# Reading a nanobody interface on a Streptomyces family I36 protein

The target is a peptidase inhibitor family I36 protein from Streptomyces.

Target sequence: MKRLKVLFGATSVLLGGFFAASASAQIQHSPDDCPDKHFCVWSESNYEGKLDTTHQDALPPRSCTWLGVDAKSVVNNTDYNVNTYSKAGGGCGPTKRPHTIRSHERNWNMPVFAHIGYVYKGD

Starting design, a nanobody (each chain is numbered sequentially from its first residue): QVQLQESGGGLVQPGGSLRLSCAASGTGFLSKEVGWYRQAPGKERELVASIKSRGNANYAESVEGRFTISRDNVKNTLYLQMNSLKPEDTAMYYCRDFDTDSWGQGTQVTVSS

Predicted structure:
């Protein structure tokens, strides 16, 4: 069963609905909402709140950009390492220290950040 | 599925301006993430600018400060205002809807004295 037994089939029955719904649906769906080749951020930790997605072709290699959202969790489904810049760290710039989210990495709980930039090819 | 049609290309002198349009047709709508690419002869296609439904935009370094991307969600249309055009801006320009991976057929921009 893969995911679950009996339950399936179903249905109905059962108790699956109650505890499966509360546990599995919320956790498995939010980070999986990030499409392939996209850098995805959420306004809350644990992949909750507002979702913002950016196709990897739109990632800035030599500049810095505002995401349009204050973010606290991230999924990097791109081929690139993405530098994030915390709001507390004084903004974005080539000499600022980033928190790098590596290609195909995720982080459920980040210091709040609103800018990304200086993106470079990952492994 | 959205269908995209570009217009507004043409021949212009260096220093001139053009405004490209990309209309989404049929029952489709521009998605949350859309953009303009260009391809010059013999070169790889490159992103020029992109914009999200919330209005935040990104630009290639080579066009930043000269080009402005915008969108009109009521008219379902994406725009690229191109100012201070240079010969190296000569290319076929394509709009792309990233969510549906849809492309227009392109509009030619030629900057030549």
């Amino acid at each position: 069963m893969k995911r679950l037994k009996v339950l399936f089939g179903a249905t109905s029955v059962l108790l699956g609905g109650f505890f499966a719904a509360s546990a599995s649906a919320q956790i498995q769906h939010s980070p999986d909402d990030c499409p392939d080749k996209h850098f995805c951020v959420w306004s809350e930790s644990n992949y909750e709140g507002k979702l913002d997605t950016t196709h990897q072709d739109a990632l800035p290699p030599r500049s810095c950009t505002w995401l349009g959202v204050d973010a606290k969790s991230v999924v990097n489904n791109t081929d690139y390492n993405v530098n994030t810049y915390s709001k507390a760290g004084g903004g974005c710039g080539p000499t600022k220290r980033p928190h790098t989210i590596r290609s195909h990495e995720r982080n459920w709980n980040m210091p709040v950040f609103a800018h990304i930039g200086y993106v470079y090819k990952g492994d | 599925q959205v269908q995209l049609q570009e217009s507004g290309g043409g021949l212009v002198q260096p220093g001139g301006s053009l405004r490209l349009s990309c209309a989404a047709s049929g029952t489709g709508f521009l998605s949350k993430e859309v953009g303009w690419y260009r391809q010059a002869p013999g070169k790889e296609r490159e992103l020029v600018a992109s914009i999200k439904s919330r209005g935040n935009a990104n630009y290639a370094e080579s066009v930043e400060g000269r080009f402005t991307i915008s969108r009109d969600n009521v008219k379902n249309t994406l725009y690229l205002q191109m100012n201070s055009l240079k010969p190296e801006d000569t290319a076929m320009y394509y709009c792309r809807d990233f969510d549906t991976d849809s492309w227009g057929q392109g509009t030619q921009v030629t900057v030549s004295s």

Every structure and every ranking here comes from a structure prediction model; no assay has measured any of it.

## CDR loops across Thr54 to Gly68

The first round makes three changes in the binder: Glu33→Asp in CDR1, Asn58→Asp in CDR2 and Arg96→Tyr in CDR3. Does the trio rank above or below the starting design?

Prediction: It ranks far lower, so the starting design remains the running best. Before the changes, Glu33 hydrogen-bonds to target His38 and to the backbone of target His55, Asn58 hydrogen-bonds to target Thr65, and Arg96 forms a salt bridge with target Asp57. Afterward the model offers no placement worth trusting, so the new contacts can't be read. One likely factor is that Tyr has no charge to offer Asp57, but the three changes are not separated.

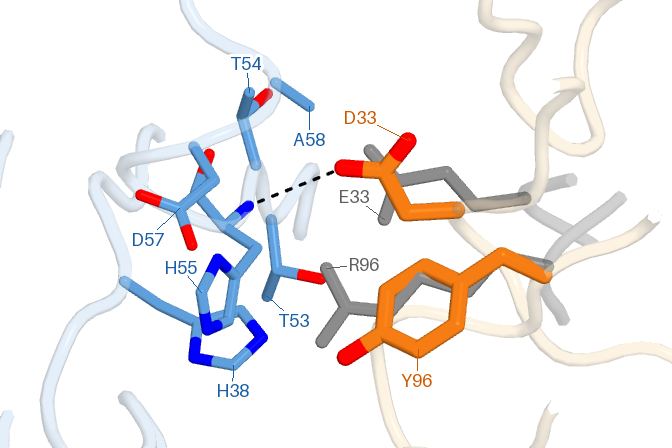
Close-up of Glu33→Asp and Arg96→Tyr, with old side chains gray, new ones orange and target residues His38, Thr53, Thr54, His55, Asp57 and Ala58 blue. These views use one predicted model apiece and draw its polar contacts as dashes; the discussion ignores those that don't recur across predictions.

The next round makes one change, Asn56→Ile in CDR2. What happens when this polar side chain becomes a greasy one?

Prediction: The modelled interaction gets stronger, and Ile56 is carried forward in a new running best. Asn56 had hydrogen-bonded to the backbone of target Leu67. Ile56 instead rests against target Trp66 and Gly68, and the backbone of binder Tyr59 gains a hydrogen bond to target Ser63. The probable reason is that a nonpolar side chain suits the surface beside Trp66.

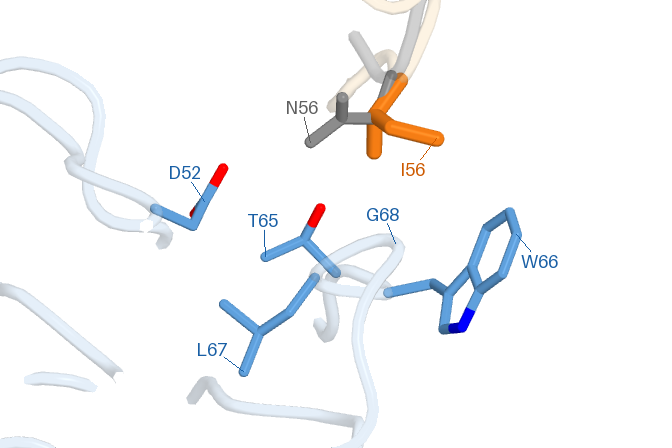
Close-up of Asn56→Ile, with target residues Asp52, Thr65, Trp66, Leu67 and Gly68 drawn.

Three CDR2 changes now arrive together: Ser50→Asp, Ile56→Phe and Tyr59→Phe. Can the running best absorb them?

Prediction: No, the variant ranks far lower and all three are dropped. Ser50 had only grazed target Ala58, while Ile56 lay against Trp66 and Gly68. Tyr59 is instructive: its hydrogen bond to target Ser63 comes from its backbone, so losing the side-chain hydroxyl doesn't directly remove that bond. The variant has no reliable pose. Phe56 may simply be too bulky for the place Ile occupied, though the round cannot single it out.

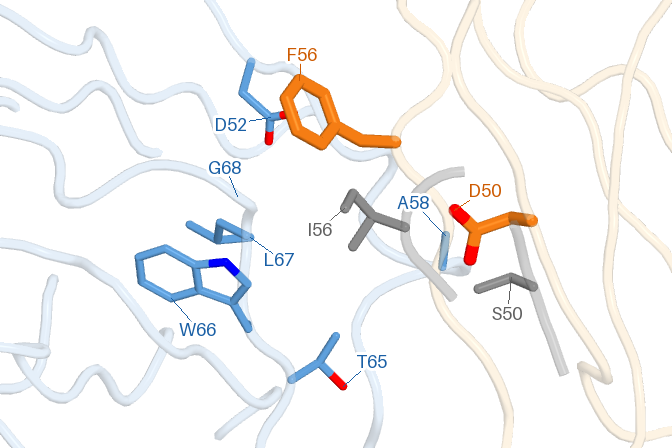
Close-up of Ile56→Phe and Ser50→Asp, with target residues Asp52, Ala58, Thr65, Trp66, Leu67 and Gly68 drawn.

## CDR2 facing Asp52 and Thr65

Arg54, in CDR2, changes alone: Arg54→Ile. Is a nonpolar side chain as welcome here as at position 56?

Prediction: It ranks lower, and Arg54 stays. Arg54 makes a salt bridge with target Asp52 and hydrogen-bonds to the backbone of target Leu67, despite sitting near the like-charged target Lys50. Ile54 holds no lasting contact, presumably because it has no charge to pair with Asp52. Elsewhere, binder Tyr37 and Asn58 gain hydrogen bonds to target Asp57 and Thr65, and Glu61 reaches target Arg62, but Tyr59 loses its bond to Ser63 and Phe98 comes away from Asp57 and Ala58.

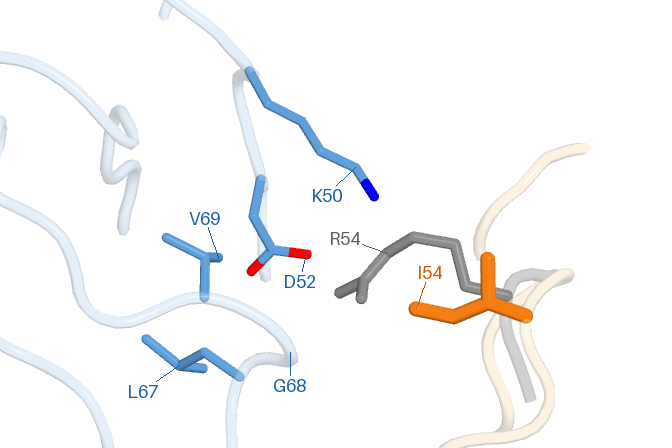
Close-up of Arg54→Ile, with target residues Lys50, Asp52, Leu67, Gly68 and Val69 drawn.

Asn58→Asp, also in CDR2, is the only change in the following round. The two side chains are nearly the same size, so does the swap matter?

Prediction: It matters a great deal: the variant ranks far lower and Asn58 is kept. In the running best, Asn58 lies against target Thr65. With Asp58 the model cannot settle on a pose. The main chemical difference is the added negative charge, which this spot seems not to tolerate.

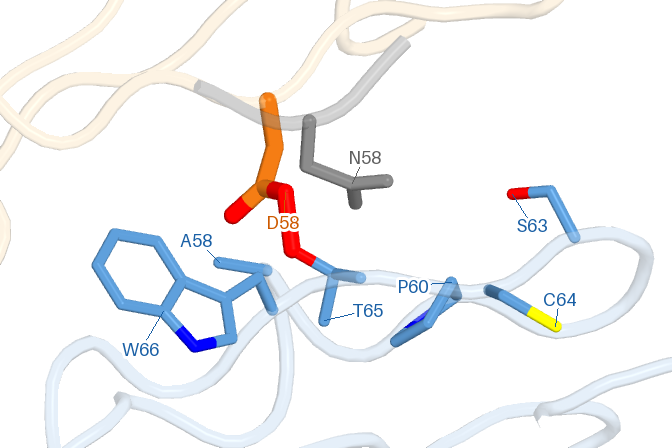
Close-up of Asn58→Asp, with target residues Ala58, Pro60, Ser63, Cys64, Thr65 and Trp66 drawn.

## The loops along Asp52 to Ala58

This round pairs Glu33→Lys in CDR1 with Arg96→Gly in CDR3. How does the pair compare with the running best?

Prediction: The modelled interaction becomes far weaker, and neither change is kept. Glu33 had touched target Thr54 and Ala58 and hydrogen-bonded to the backbone of His55; Arg96 had held its salt bridge with target Asp57. No dependable arrangement replaces them. Gly96 has no side chain with which to reach Asp57, which probably contributes, but the effect of Lys33 is not isolated.

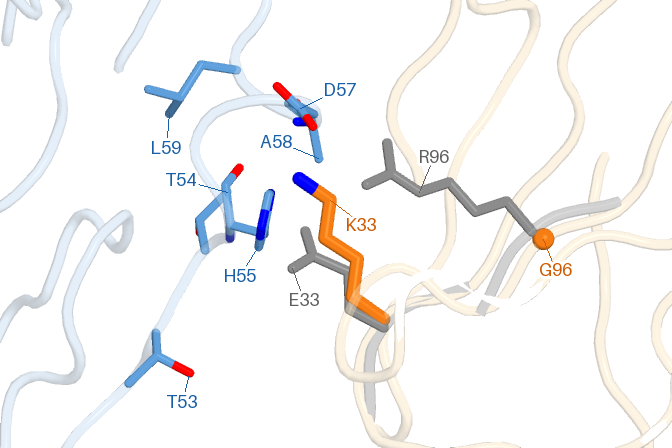
Close-up of Glu33→Lys and Arg96→Gly, the variant laid onto the earlier design's pose, with target residues Thr53, Thr54, His55, Asp57, Ala58 and Leu59 drawn.

Next come Arg54→His and Ala57→Glu in CDR2, together with Arg96→Gln in CDR3. Do these polar replacements hold up?

Prediction: They rank far below the running best, which is unchanged. Arg54 and Arg96 had been paired with target Asp52 and Asp57, while Ala57 had no lasting contact to lose. The predicted pose is now too uncertain to interpret. Gln96 is polar but uncharged, so it likely cannot replace the salt bridge to Asp57; how much each change costs stays unknown.

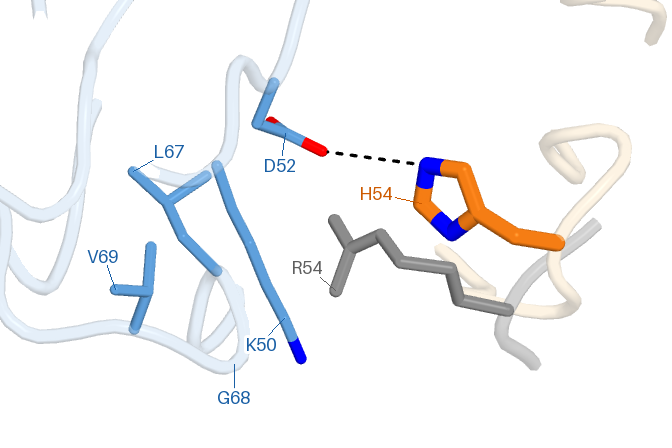
Close-up of Arg54→His, with target residues Lys50, Asp52, Leu67, Gly68 and Val69 drawn.

One CDR2 change follows: Lys52→Phe. Can an aromatic ring take over from a charged chain?

Prediction: It cannot; the variant ranks far lower and Lys52 remains. Lys52 forms a salt bridge with target Asp52, hydrogen-bonds to target Thr54 and to the backbone of Thr53, and lies along Thr54. Phe52 leaves the model without a convincing pose. Since nothing else changes, the loss belongs to this swap, most likely because Phe offers neither charge nor hydrogen bonds.

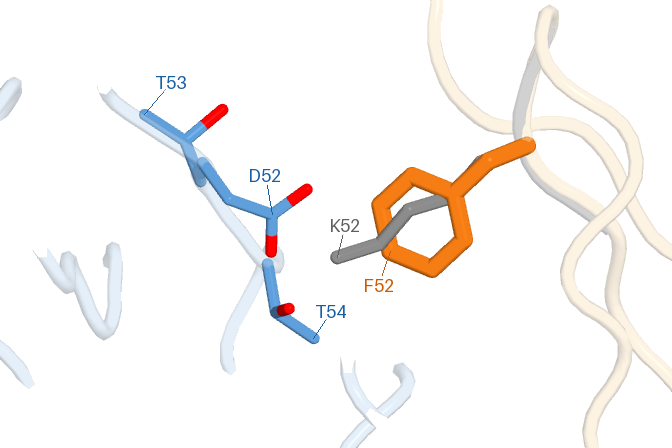
Close-up of Lys52→Phe, the variant laid onto the earlier design's pose, with target residues Asp52, Thr53 and Thr54 drawn.

Two conservative changes are combined: Glu33→Asp in CDR1 and Arg54→Lys in CDR2. Is keeping the charge at both positions enough?

Prediction: Not quite. The pair ranks lower, and the running best stands. Asp33 keeps the hydrogen bond to the backbone of target His55 and the contact with Ala58, but loses Thr54. Lys54 keeps the salt bridge with target Asp52 but not the hydrogen bond to the backbone of Leu67. Asp is shorter than Glu, which may explain the lost Thr54 contact; the round doesn't say which change costs more.

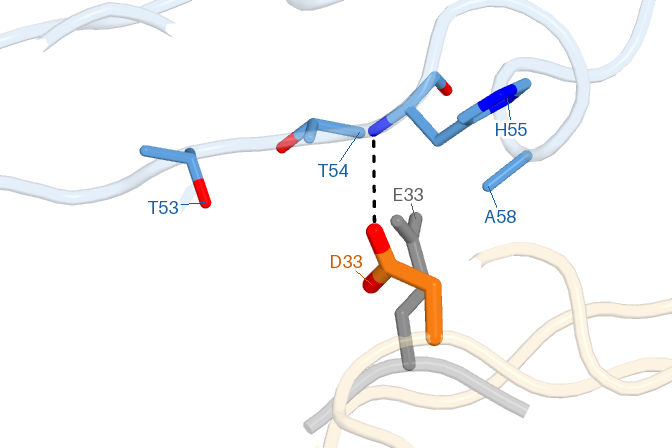
Close-up of Glu33→Asp, with target residues Thr53, Thr54, His55 and Ala58 drawn.

Now Glu33→Ile in CDR1 joins Ser53→Thr and Arg54→Asn in CDR2. Where does this trio land?

Prediction: Far below the running best, so none of it is carried forward. Ser53 had no steady contact, whereas Glu33 and Arg54 both had hydrogen bonds to the target's backbone, and Arg54 its salt bridge too. The new pose is not trustworthy. Ile33 cannot form the side-chain hydrogen bond Glu33 made, a plausible part of the loss, but the trio is not untangled.

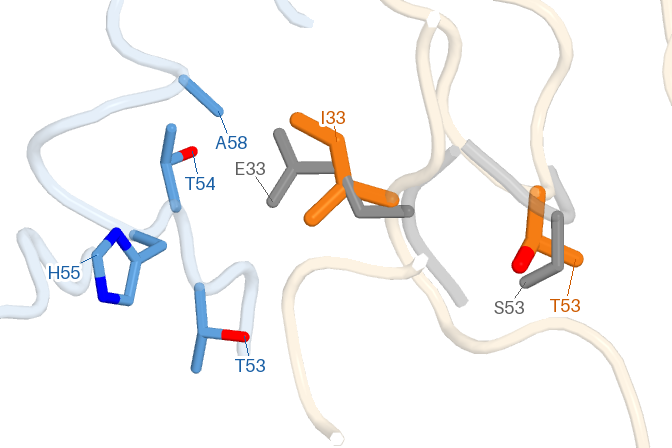
Close-up of Glu33→Ile and Ser53→Thr, with target residues Thr53, Thr54, His55 and Ala58 drawn.

Arg54→Asn returns in different company, with Phe29→Lys in CDR1 and Asp99→Trp in CDR3. Does the new setting alter the result?

Prediction: This trio ranks higher, and all three changes enter the running best. The whole pose shifts. Asn54 only grazes target Asp52, Leu67 and Gly68, and position 29 has no steady contact before or after. Asp99 had scarcely met target His38; Trp99 lies against target Pro35 and Thr53 and hydrogen-bonds to Thr53. Glu33 gains hydrogen bonds to His38 and Thr53, and Tyr37 gains one to Asp57, while Ile56 leaves Gly68, Tyr59 loses its bond to Ser63 and Phe98 leaves Asp57. Trp99's large aromatic surface probably helps, but no single change earns the credit.

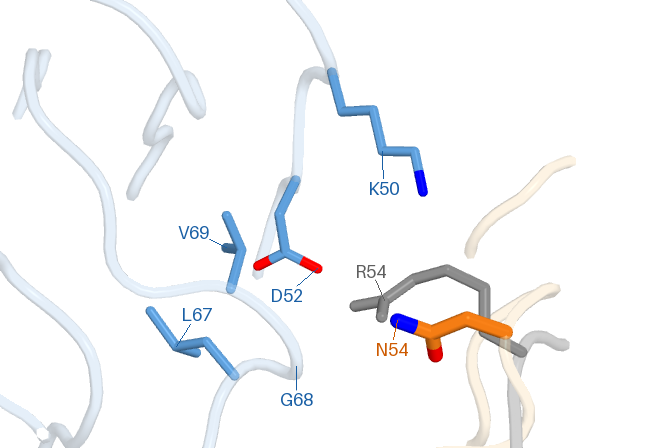
Close-up of Arg54→Asn, with target residues Lys50, Asp52, Leu67, Gly68 and Val69 drawn.

## CDR2 and CDR3 beside Leu67 and His55

Ile56→Phe in CDR2 is tried with Phe98→Val in CDR3. Does moving bulk from one loop to the other pay off?

Prediction: The pair ranks far lower, and both are discarded. Ile56 now touches target Leu67, and Phe98 lies against target His55. Neither contact can be followed into the variant, whose pose is unreliable. Val98 is smaller and lacks the aromatic ring, so it may cover His55 poorly, though Phe56 could be equally to blame.

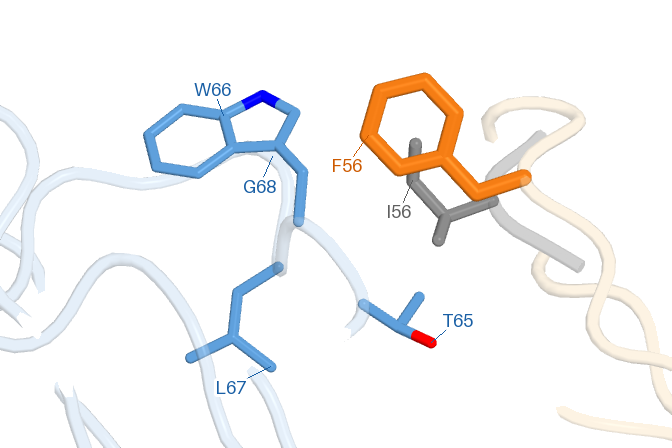
Close-up of Ile56→Phe, with target residues Thr65, Trp66, Leu67 and Gly68 drawn.

Asn58→Asp is tried alone once more, this time on the shifted pose. Is the answer the same?

Prediction: The direction is the same, but the drop is less severe: it ranks lower, and Asn58 stays. Asp58 keeps the hydrogen bond to target Thr65, so that contact doesn't explain the result. What disappears is the salt bridge between binder Glu61 and target Arg62. The extra negative charge may disturb the surroundings.

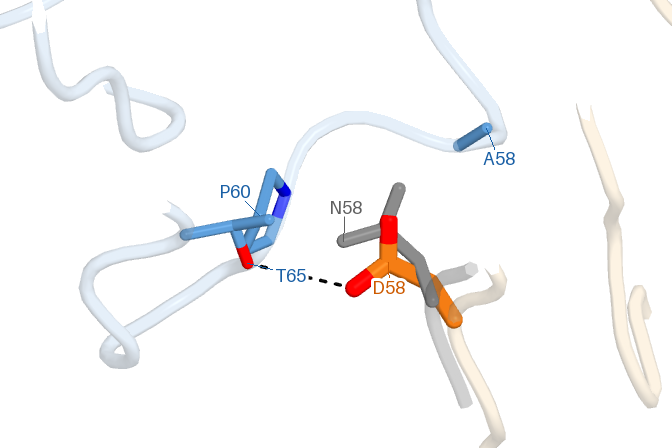
Close-up of Asn58→Asp, with target residues Ala58, Pro60 and Thr65 drawn.

Ser50→Leu in CDR2 is combined with Phe98→Val in CDR3. Can a larger residue at 50 make up for a smaller one at 98?

Prediction: Apparently not, as the variant ranks far lower and the running best is untouched. Ser50 had only a marginal contact with target Ala58, and Phe98 had covered His55. The model gives no firm pose for the pair. Losing the ring at 98 again looks unhelpful, but Leu50 could also be responsible.

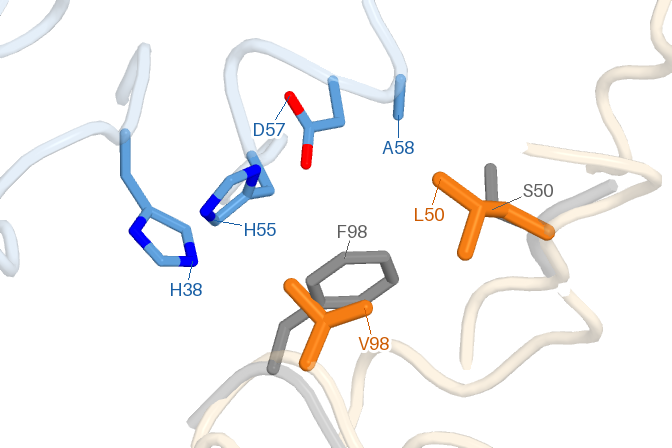
Close-up of Phe98→Val and Ser50→Leu, with target residues His38, His55, Asp57 and Ala58 drawn.

## CDR1 beside Leu51 and CDR2 beside Leu67

Lys32→Tyr in CDR1 comes with Ile56→Leu in CDR2. Up or down?

Prediction: Up: the modelled interaction gets stronger, and both changes are carried forward. Lys32 had barely met target Leu51, while Tyr32 lies against target Asp52 and hydrogen-bonds to it. Leu56 keeps the contact with target Leu67 that Ile56 had. Tyr's ring and hydroxyl plausibly account for the new contact, although the pair is scored together.

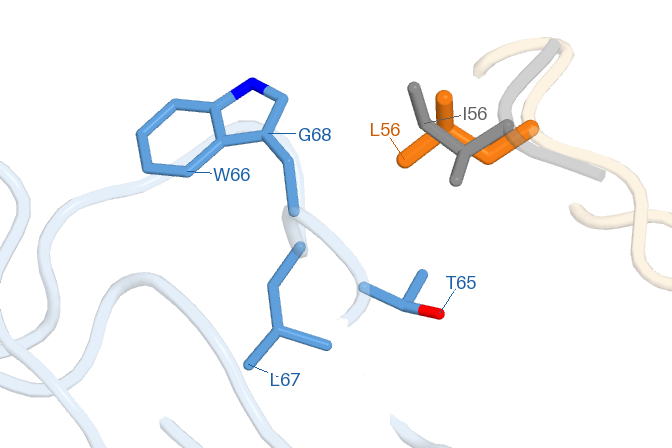
Close-up of Ile56→Leu, with target residues Thr65, Trp66, Leu67 and Gly68 drawn.

Then Tyr32→Ser changes CDR1 alone. Is a hydroxyl enough without the ring?

Prediction: It is not; the variant ranks lower and Tyr32 stays. Ser32 has no steady contact, so both the hydrogen bond to target Asp52 and the packing there vanish, and Leu56 also loses target Leu67. Ser is probably too small to reach Asp52.

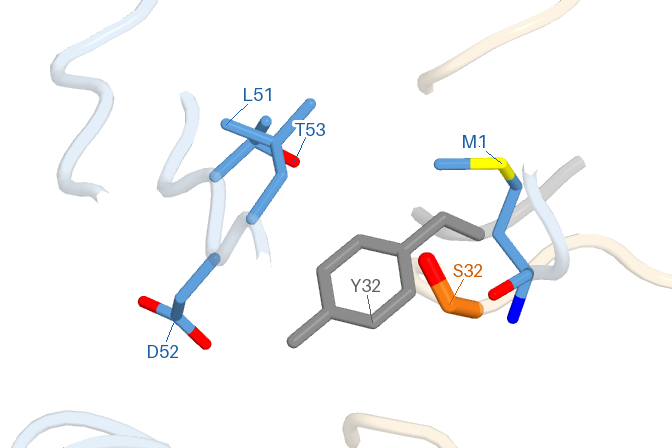
Close-up of Tyr32→Ser, with target residues Met1, Leu51, Asp52 and Thr53 drawn.

The running best is now the final design. It differs from the start by Phe29→Lys, Lys32→Tyr, Arg54→Asn, Asn56→Leu and Asp99→Trp, and it ranks far higher, with a confident predicted interface.

Final design: QVQLQESGGGLVQPGGSLRLSCAASGTGKLSYEVGWYRQAPGKERELVASIKSNGLANYAESVEGRFTISRDNVKNTLYLQMNSLKPEDTAMYYCRDFWTDSWGQGTQVTVSS

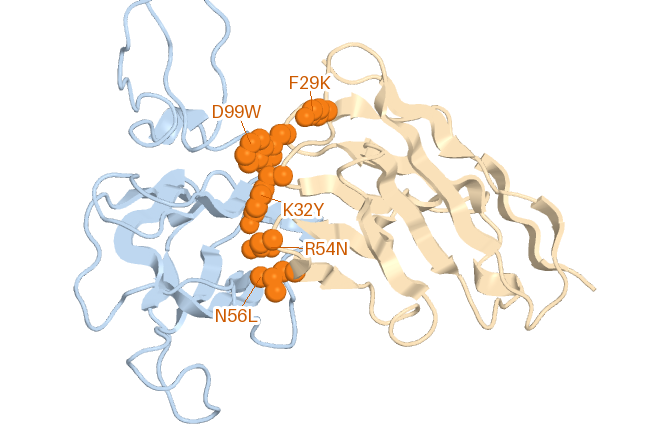
The whole final complex, target pale blue and binder pale orange, with side chains that differ from the start shown as orange spheres.

## What this target wants from a binder

The predictions favor a positive, hydrogen-bonding side chain at position 52, facing target Asp52 and Thr54; Lys52→Phe, tested alone, is a clear warning. They favor Tyr over Ser at 32, where it also meets Asp52.

At 56, a medium-sized nonpolar residue is preferred near target Trp66 and Leu67. Ile beats Asn in a clean test, Leu is carried forward alongside Tyr32, and Phe falls far behind both times, though always with other changes. At 58, neutral Asn is favored over Asp in two separate single tests.

Other lessons are more tentative. Glu33 keeps hydrogen bonds around target His38, Thr53 and His55, and every variant with Asp, Lys or Ile there ranks lower, always in combination. Phe98 against His55 seems worth keeping, as does Trp99 against Pro35 and Thr53, but neither is tested alone. Replacing Arg96 always accompanies a large drop, yet its salt bridge with Asp57 is not among the final design's listed contacts; Tyr37 hydrogen-bonds to Asp57 there.

Position 54 depends on its setting: Arg beats Ile in the earlier pose, while Asn is accepted only alongside Trp99 and Lys29. The predictions therefore advise against dropping the charge at 52, adding a negative one at 58, or judging a residue apart from the pose around it.